Modelling a nanobody against a DUF2188 domain-containing protein

Target, a DUF2188 domain-containing protein from Brevundimonas sp. (the sequence may be one domain of it): MITSGRHVISGLRGGWRVRMTGAHKATRVFPTREEAIAFARAETRREGGDLFIHNDDGTVDDVRTYERRVG
Starting binder, a nanobody: QVQLVESGGGLVQAGGSLRLSCAVSGRTSSINHMGWFRQAPGKEREFVATIALRFNILLYADSVKGRFTISRDTAKNMVFLQMNSLKIEDTALYYCAVSTQKYVSGSRDPAEYDYWGQGTQVTVSS

Predicted starting complex, target first:
Amino acid sequence: MITSGRHVISGLRGGWRVRMTGAHKATRVFPTREEAIAFARAETRREGGDLFIHNDDGTVDDVRTYERRVG
Amino acid sequence: QVQLVESGGGLVQAGGSLRLSCAVSGRTSSINHMGWFRQAPGKEREFVATIALRFNILLYADSVKGRFTISRDTAKNMVFLQMNSLKIEDTALYYCAVSTQKYVSGSRDPAEYDYWGQGTQVTVSS
């Protein structure tokens, strides 16, 4: 089972969460989807791995796979 | 190399249905996305649907959600697009495409797809 990767998901009480696959708690919470995506993209590009971006309804909108940055 | 051949296009009345097929052959072991794009005259190629194979996740353009269904037959290396409740604005040349790139910065971006079919025309009339 893949345990690495980040999800950008909407919160039940508003806001947008960045959460690792399989984690119970969010890594960070942002007021907007755009901010959550920017944060998650930067982290995933740095570490390498998969990024799942969700719609407001919870379905997946996009999947990205980044090569780890060296340096 | 990967070869893609689309079929199933045609003329259909609005509200009707069509099922597109794409036969995929060649070096298929590195394929990580199989999808459909379309291009209407005078417009840019637009995303319709894709399967992210590594995750078995289906993605759809907002304009087709609930009407179109993407699926695959792994044994036959085929991908399908079932198109229901067709509208005049669905008229386009429909392309099957695959990505074999290990890293993909956007599953909906046609630039991430490195093999393309020649297209099958879908024309929806009133």

Residues are numbered sequentially along each chain as shown, not by an antibody scheme. The structures here are models, and whether a substitution helps, hurts or does nothing to binding is likewise computed, not measured.

The target site is built mainly from strand residues: D50 and F52 on one side, and the run D61, D62, V63, R64, T65 on the other, with V60, Y66 and E67 in the adjoining loops. It offers a greasy patch (F52, V60, V63), a cluster of acids (D50, D61, D62) and an exposed strand edge.

The starting nanobody addresses it with two loops. In CDR2, R54 forms a salt bridge with target D50 and a hydrogen bond to T65, F55 lies against D50, F52 and V63, I57 fills in over F52, V60 and V63, and L59 rests on D61 and D62. In CDR3, Y103 covers T65, Y66 and E67. V104 and S107 pair backbone to backbone with T65 and V63. S105 reaches R64 through its backbone, S107 also hydrogen-bonds D62 through its backbone and the backbone of V63 through its side chain, and R108 forms a salt bridge with D61 and hydrogen-bonds its backbone.

The first mutant carries F55Y in CDR2 with K102E and V104L in CDR3. Predicted affinity decreases relative to the start. Y55 gains a hydrogen bond to target D50 and touches T3, but gives up V63, while R54 loses its hydrogen bond to T65. E102 makes as little contact as K102 did, and L104 keeps the backbone pairing with T65. Moving a polar hydroxyl into a partly greasy contact may cost something, though three substitutions changed together. The start remains the incumbent.

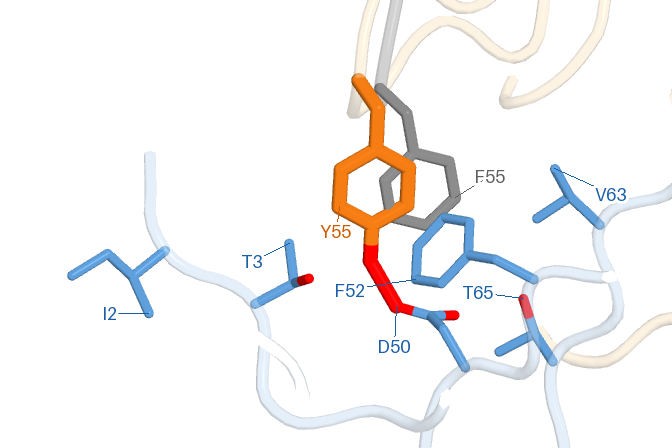
F55Y with target residues I2, T3, D50, F52, V63 and T65; here and in the other close-ups the old side chain is gray, the new one orange and the target blue. In every panel, a dashed line is a polar contact in that particular model; only those that persist from model to model count as bonds in the text.

Next come L59Y, V104N and G106D, and computed binding goes down. Y59 still rests on D61 and D62 and adds hydrogen bonds to the backbones of D61 and V63. N104 keeps the pairing with T65 and touches Y66. D106 forms a salt bridge with R64 but sits close to D62, a like charge. Nearby, S105 loses its hydrogen bond to R64 and S107 loses two of its three, which probably outweighs the gains. The start stays in place.

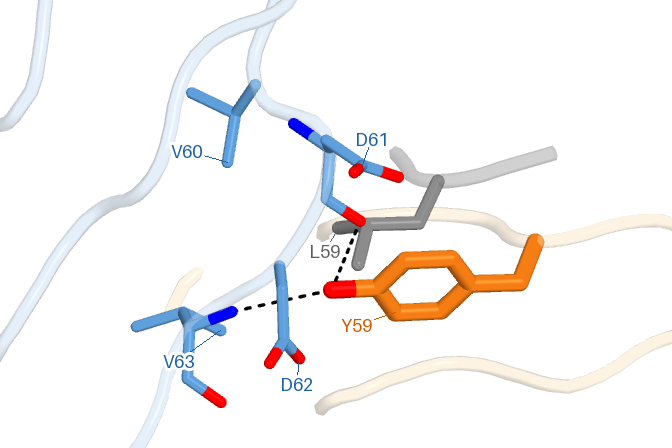
L59Y with target residues V60, D61, D62 and V63.

The mutant with R54Y and K102L fares far worse, with a large drop in predicted affinity. The model places it without confidence, so its new contacts can't be read. What is known is what R54 did before: it paired with D50 and hydrogen-bonded T65. Tyrosine carries no positive charge to offer D50, which is a likely part of the loss. K102 made only slight contact with T65. The incumbent is unchanged.

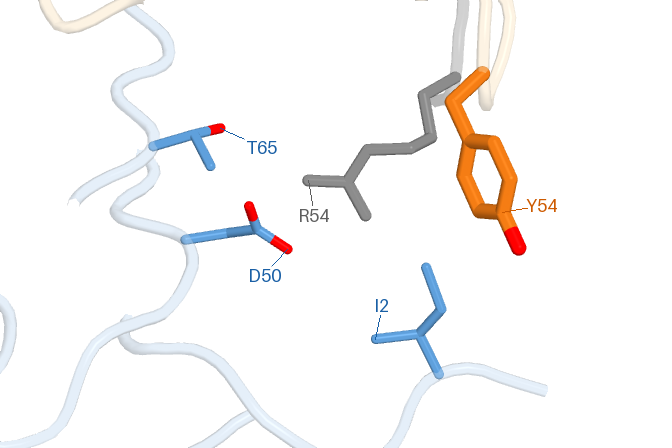
R54Y laid onto the earlier design's pose, with target residues I2, D50 and T65.

Q101R and S105N, both in CDR3, are made together, and predicted affinity increases. The contacts hardly say why. Residue 101 has no steady contact with the target as either glutamine or arginine, and N105 keeps the same backbone hydrogen bond to R64 that S105 had. The gain belongs to the pair, and this mutant becomes the incumbent.

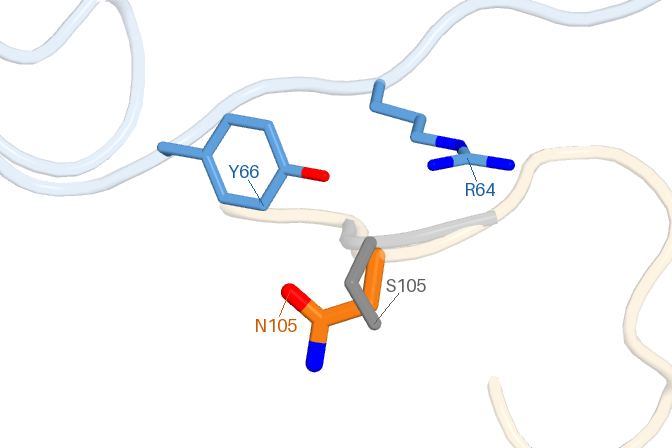
S105N with target residues R64 and Y66.

On that background, F55S, V104A and R108D send computed binding down sharply, and the model has no reliable placement for the mutant. F55 had covered D50, F52 and V63, and R108 had held D61 by salt bridge and hydrogen bond. R108D is the easiest to fault, since it sets a negative charge where the target is already acidic, but serine also strips away the ring at 55. The incumbent stands.

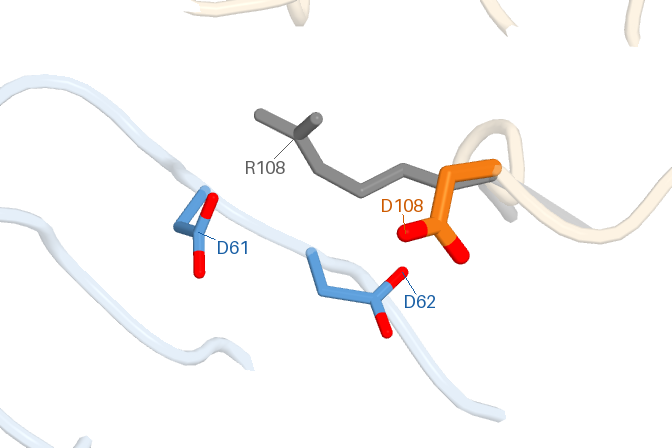
R108D laid onto the earlier design's pose, with target residues D61 and D62.

With R54L and R108T, predicted affinity again falls by a large margin, and the binding pose is uncertain. Both substitutions remove an arginine that paired with an acid, R54 with D50 and R108 with D61. Neither leucine nor threonine can replace that charge, so the loss is unsurprising, although the two contributions can't be separated. The incumbent is kept.

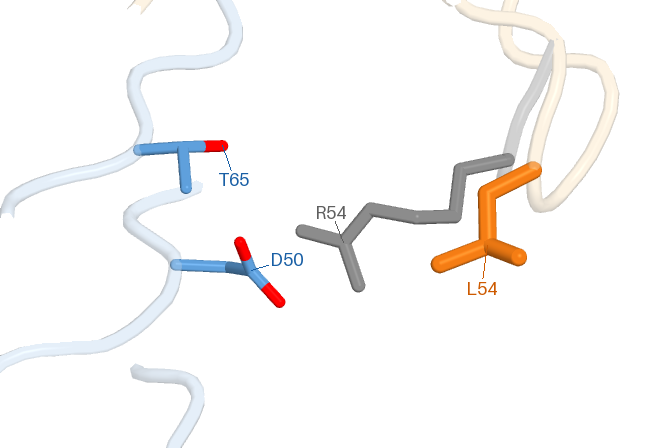
R54L laid onto the earlier design's pose, with target residues D50 and T65.

F55W and L58Y leave predicted affinity about where it was. W55 covers the same three residues as F55, namely D50, F52 and V63, which suggests that a larger aromatic ring can be accommodated. Y58 loses the slight contact L58 had with V60. Elsewhere, N105 now leans on Y66 but drops its hydrogen bond to R64, and L59 no longer touches D62. With no gain to bank, the incumbent carries on.

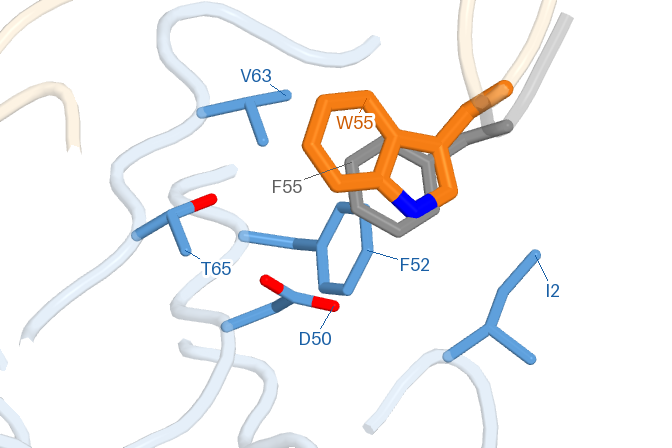
F55W with target residues I2, D50, F52, V63 and T65.

The pair Y103P and V104L, side by side in CDR3, makes computed binding much weaker, with no dependable pose. Y103 had spread over T65, Y66 and E67, and V104 had paired with T65 through its backbone. Proline has no aromatic ring with which to cover that surface, a probable reason for much of the damage. The incumbent is retained.

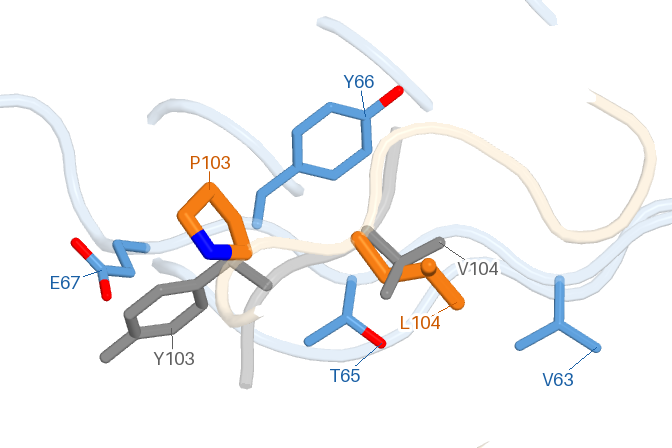
Y103P and V104L with target residues V63, T65, Y66 and E67.

R54S, I57K and V104R together cause another large decrease in predicted affinity, and the modelled placement can't be trusted. R54S removes the charge facing D50. I57 had sat on F52 and V60, a hydrophobic surface that gives a lysine's charge little to pair with. Either change could plausibly hurt, and V104R is not isolated from them. The same incumbent goes forward.

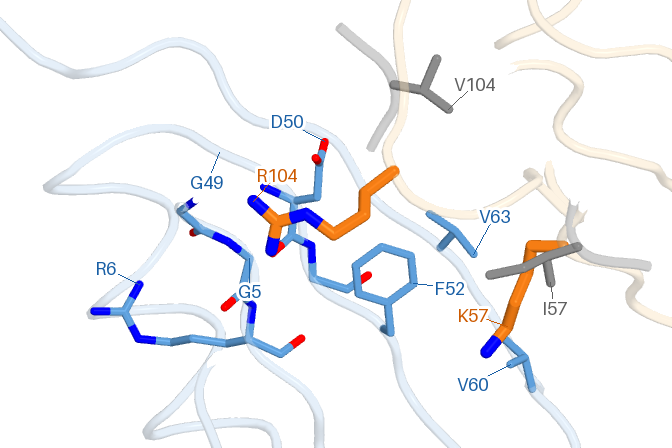
V104R and I57K laid onto the earlier design's pose, with target residues S4, G5, R6, G49, D50, L51, F52, V60 and V63.

F55M, Y103F and N105S look mild on paper, yet predicted affinity drops heavily and the pose becomes unclear. Methionine is hydrophobic but not aromatic, phenylalanine differs from tyrosine only by a missing hydroxyl, and N105S restores the starting residue. The earlier contacts, F55 on D50, F52 and V63 and Y103 on T65, Y66 and E67, don't explain so large an effect or say which substitution is responsible. The incumbent holds.

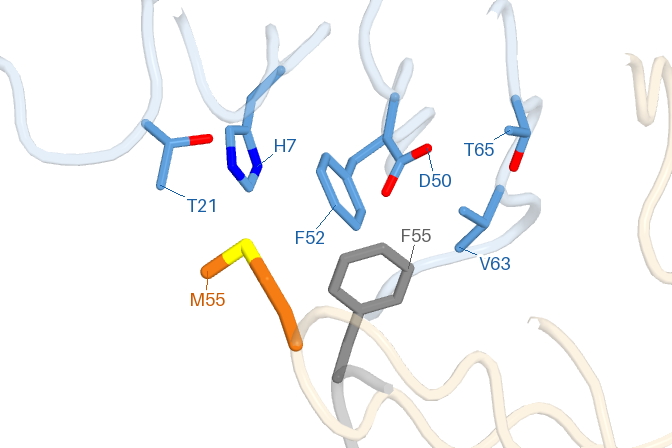
F55M with target residues H7, T21, D50, F52, V63 and T65.

S107G and R108M change neighbours at the acidic edge, and computed binding goes down by a wide margin, again without a confident model. Glycine has no side chain to hydrogen-bond the backbone of V63, as S107 did. Methionine can't form the salt bridge R108 made with D61. Both losses probably count, in unknown proportion. The incumbent remains.

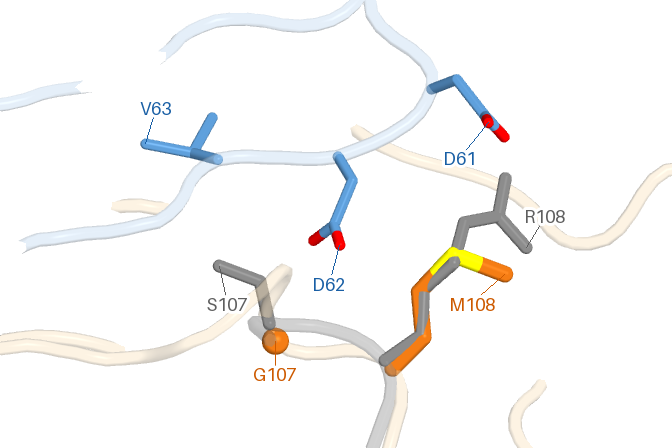
R108M and S107G laid onto the earlier design's pose, with target residues D61, D62 and V63.

For Y103H with S107R, predicted affinity is far lower. Here the model does show contacts, in a shifted pose. H103 touches only Y66, having let go of T65 and E67. R107 keeps the hydrogen bonds to D62 and to the backbone of V63, and adds one to T65, but loses the backbone pairing with V63. The smaller ring at 103 may cover too little, though the shift blurs any assignment. The incumbent is not replaced.

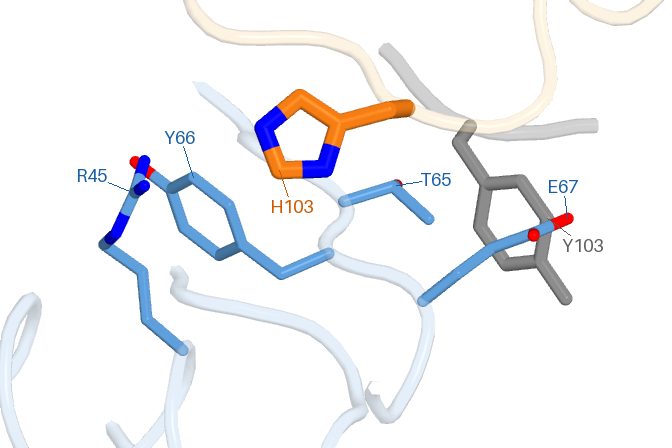
Y103H with target residues R45, T65, Y66 and E67.

V104Q and G106N also bring a large fall in computed binding. Q104 keeps its backbone pairing with T65, and N106 makes only slight contact with D62. The visible losses lie next door: S107 no longer pairs with V63, and R108 no longer packs against D61. Disturbing this stretch of CDR3 seems costly even when the substituted residues themselves look harmless. The incumbent stays.

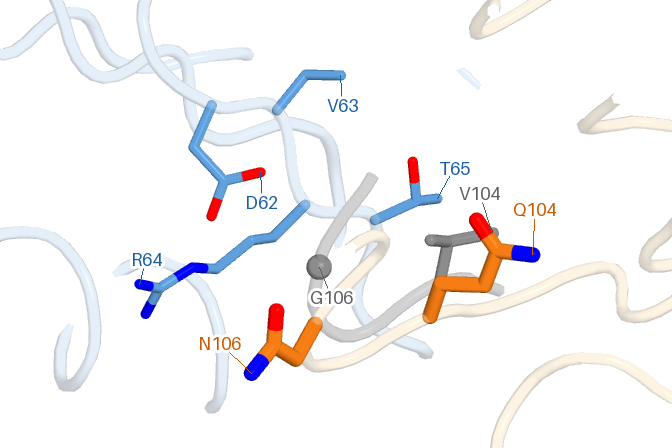
V104Q and G106N with target residues D62, V63, R64 and T65.

V104L returns, this time with G106S, and predicted affinity increases. L104 preserves the backbone pairing with T65, while S106 makes a hydrogen bond to D62 where glycine had only brushed past. A small polar side chain beside an acid is a reasonable source of the gain, but leucine's share is unknown. This mutant is the new incumbent.

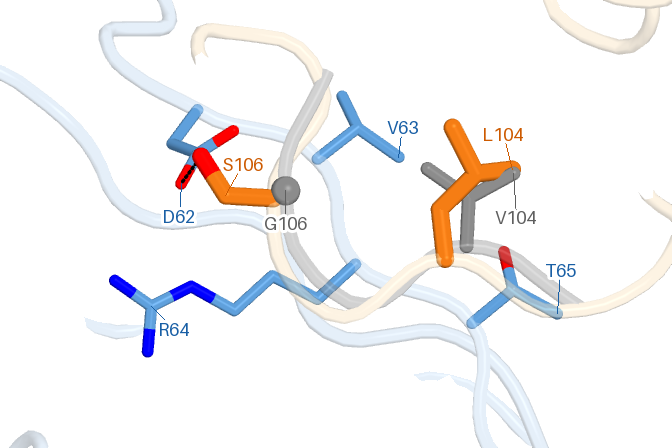
G106S and V104L with target residues D62, V63, R64 and T65.

Changing those same two positions again, L104H and S106W lower predicted affinity drastically. H104 loses the backbone pairing with T65 and S107 loses its own with V63, so two links along the strand edge disappear together. W106 gives up the hydrogen bond to D62, and the new one from S107 to D62 doesn't compensate. Bulk at 106 is a plausible culprit, but histidine changed alongside it. The incumbent is untouched.

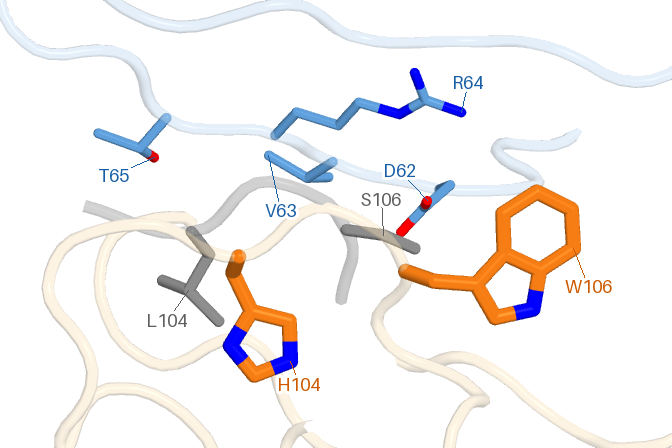
S106W and L104H with target residues D62, V63, R64 and T65.

N105R, S106D and R108W produce a further large decrease in computed binding, with no settled pose. The charges look wrong: R105 arrives near the target's R64, D106 near its D62, and W108 lacks the positive charge that paired with D61. Any of these could contribute, and the mutant can't rank them. The incumbent survives.

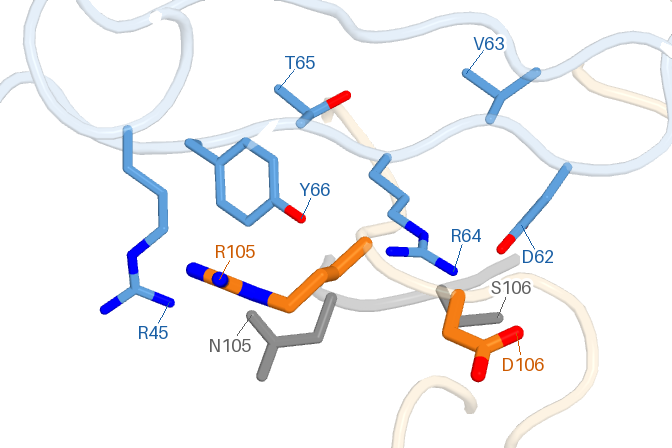
N105R and S106D laid onto the earlier design's pose, with target residues R45, D62, V63, R64, T65 and Y66.

T100V and N105D leave predicted affinity far lower, even though D105 gains a salt bridge with R41, on a target helix, plus a hydrogen bond to Y66 and packing against it, all while keeping the backbone link to R64. Against that, Y103 slips off T65 and E67, and S107 loses its pairing with V63. Residue 100 has no steady contact before or after. These losses may explain the drop, but not which substitution causes them. The incumbent continues.

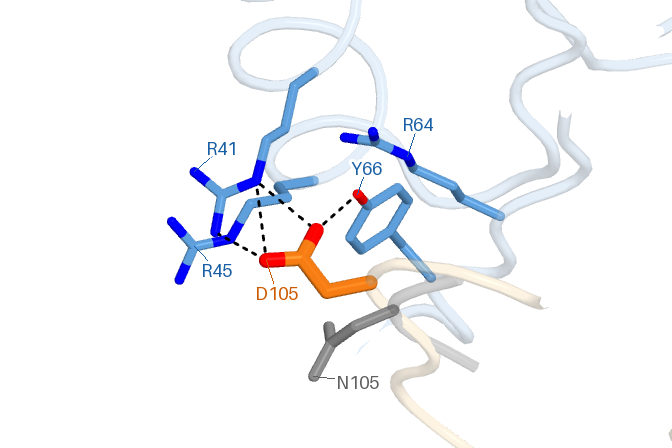
N105D with target residues R41, R45, R64 and Y66.

N105D appears again, now with A52V in CDR2 and L104Y in CDR3, and predicted affinity goes up. D105 makes the same contacts with R41, R64 and Y66. V52 newly packs against V63. Y104 covers V63, R64 and T65, keeps the backbone pairing with T65 and adds a side-chain hydrogen bond to it. S106 loses its hydrogen bond to D62. The added contact and the opposite charge facing R41 probably outweigh that, as a joint effect. This mutant takes over as incumbent.

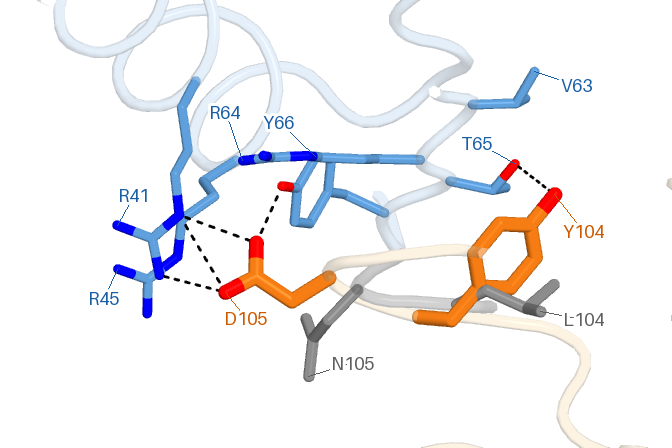
L104Y and N105D with target residues R41, R45, V63, R64, T65 and Y66.

F55I and I57R, both in CDR2, make computed binding weaker. I55 still meets F52 and V63 but leaves D50, and R57 touches only V60, where I57 had also covered F52 and V63. The binder's K65 gains a hydrogen bond to target T59, S106 recovers its bond to D62, and L59 trades D61 for V63. A charged side chain over a greasy patch is a likely weakness. The incumbent stands.

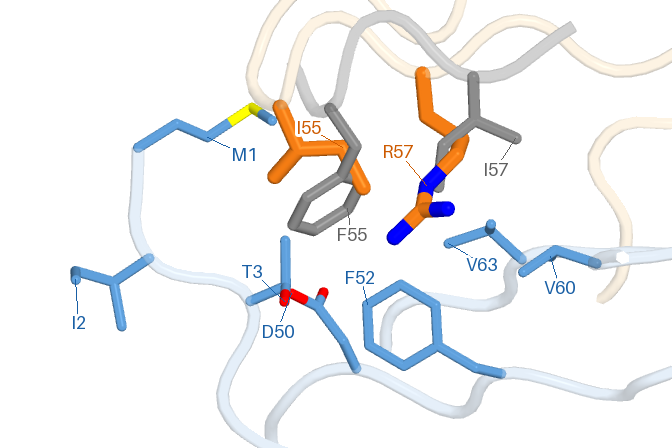
F55I and I57R with target residues M1, I2, T3, D50, F52, V60 and V63.

The best design overall is therefore the A52V, L104Y, N105D mutant. It differs from the start by A52V, Q101R, V104Y, S105D and G106S, and its predicted affinity is far higher.

Final binder: QVQLVESGGGLVQAGGSLRLSCAVSGRTSSINHMGWFRQAPGKEREFVATIVLRFNILLYADSVKGRFTISRDTAKNMVFLQMNSLKIEDTALYYCAVSTRKYYDSSRDPAEYDYWGQGTQVTVSS

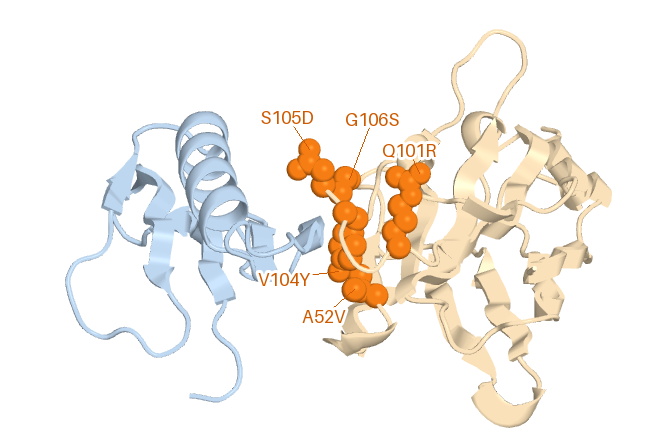
The whole final complex, target pale blue and binder pale orange, with the side chains that differ from the start as orange spheres.

What the predictions favor is a binder that matches charge at the edges and grease in the middle. Position 54 wants arginine for target D50, and position 108 wants arginine for D61: every replacement tried at either gives a large loss, always in company with other changes. Position 55 favors a flat aromatic side chain. Tryptophan is tolerated there, while tyrosine, serine, methionine and isoleucine all occur in weaker mutants. Position 57 should stay hydrophobic over F52, V60 and V63, since both mutants with a positive charge there do worse, and valine at 52 appears to extend that patch.

In CDR3, tyrosine at 103 is best left alone, as is serine at 107, whose backbone and side chain both hold the strand edge. Position 104 accepts leucine or tyrosine in improved designs, with tyrosine making the most contact. Position 105 suits aspartate facing R41, but only in the right surroundings, because the same substitution also sits in a much weaker mutant. Position 106 favors a small serine; aspartate, asparagine and tryptophan appear only in mutants that lose. Above all, avoid adding negative charge near D61 and D62, or breaking the backbone pairing with V63 and T65. Most of these lessons come from combined substitutions, so single changes would be the natural way to test them.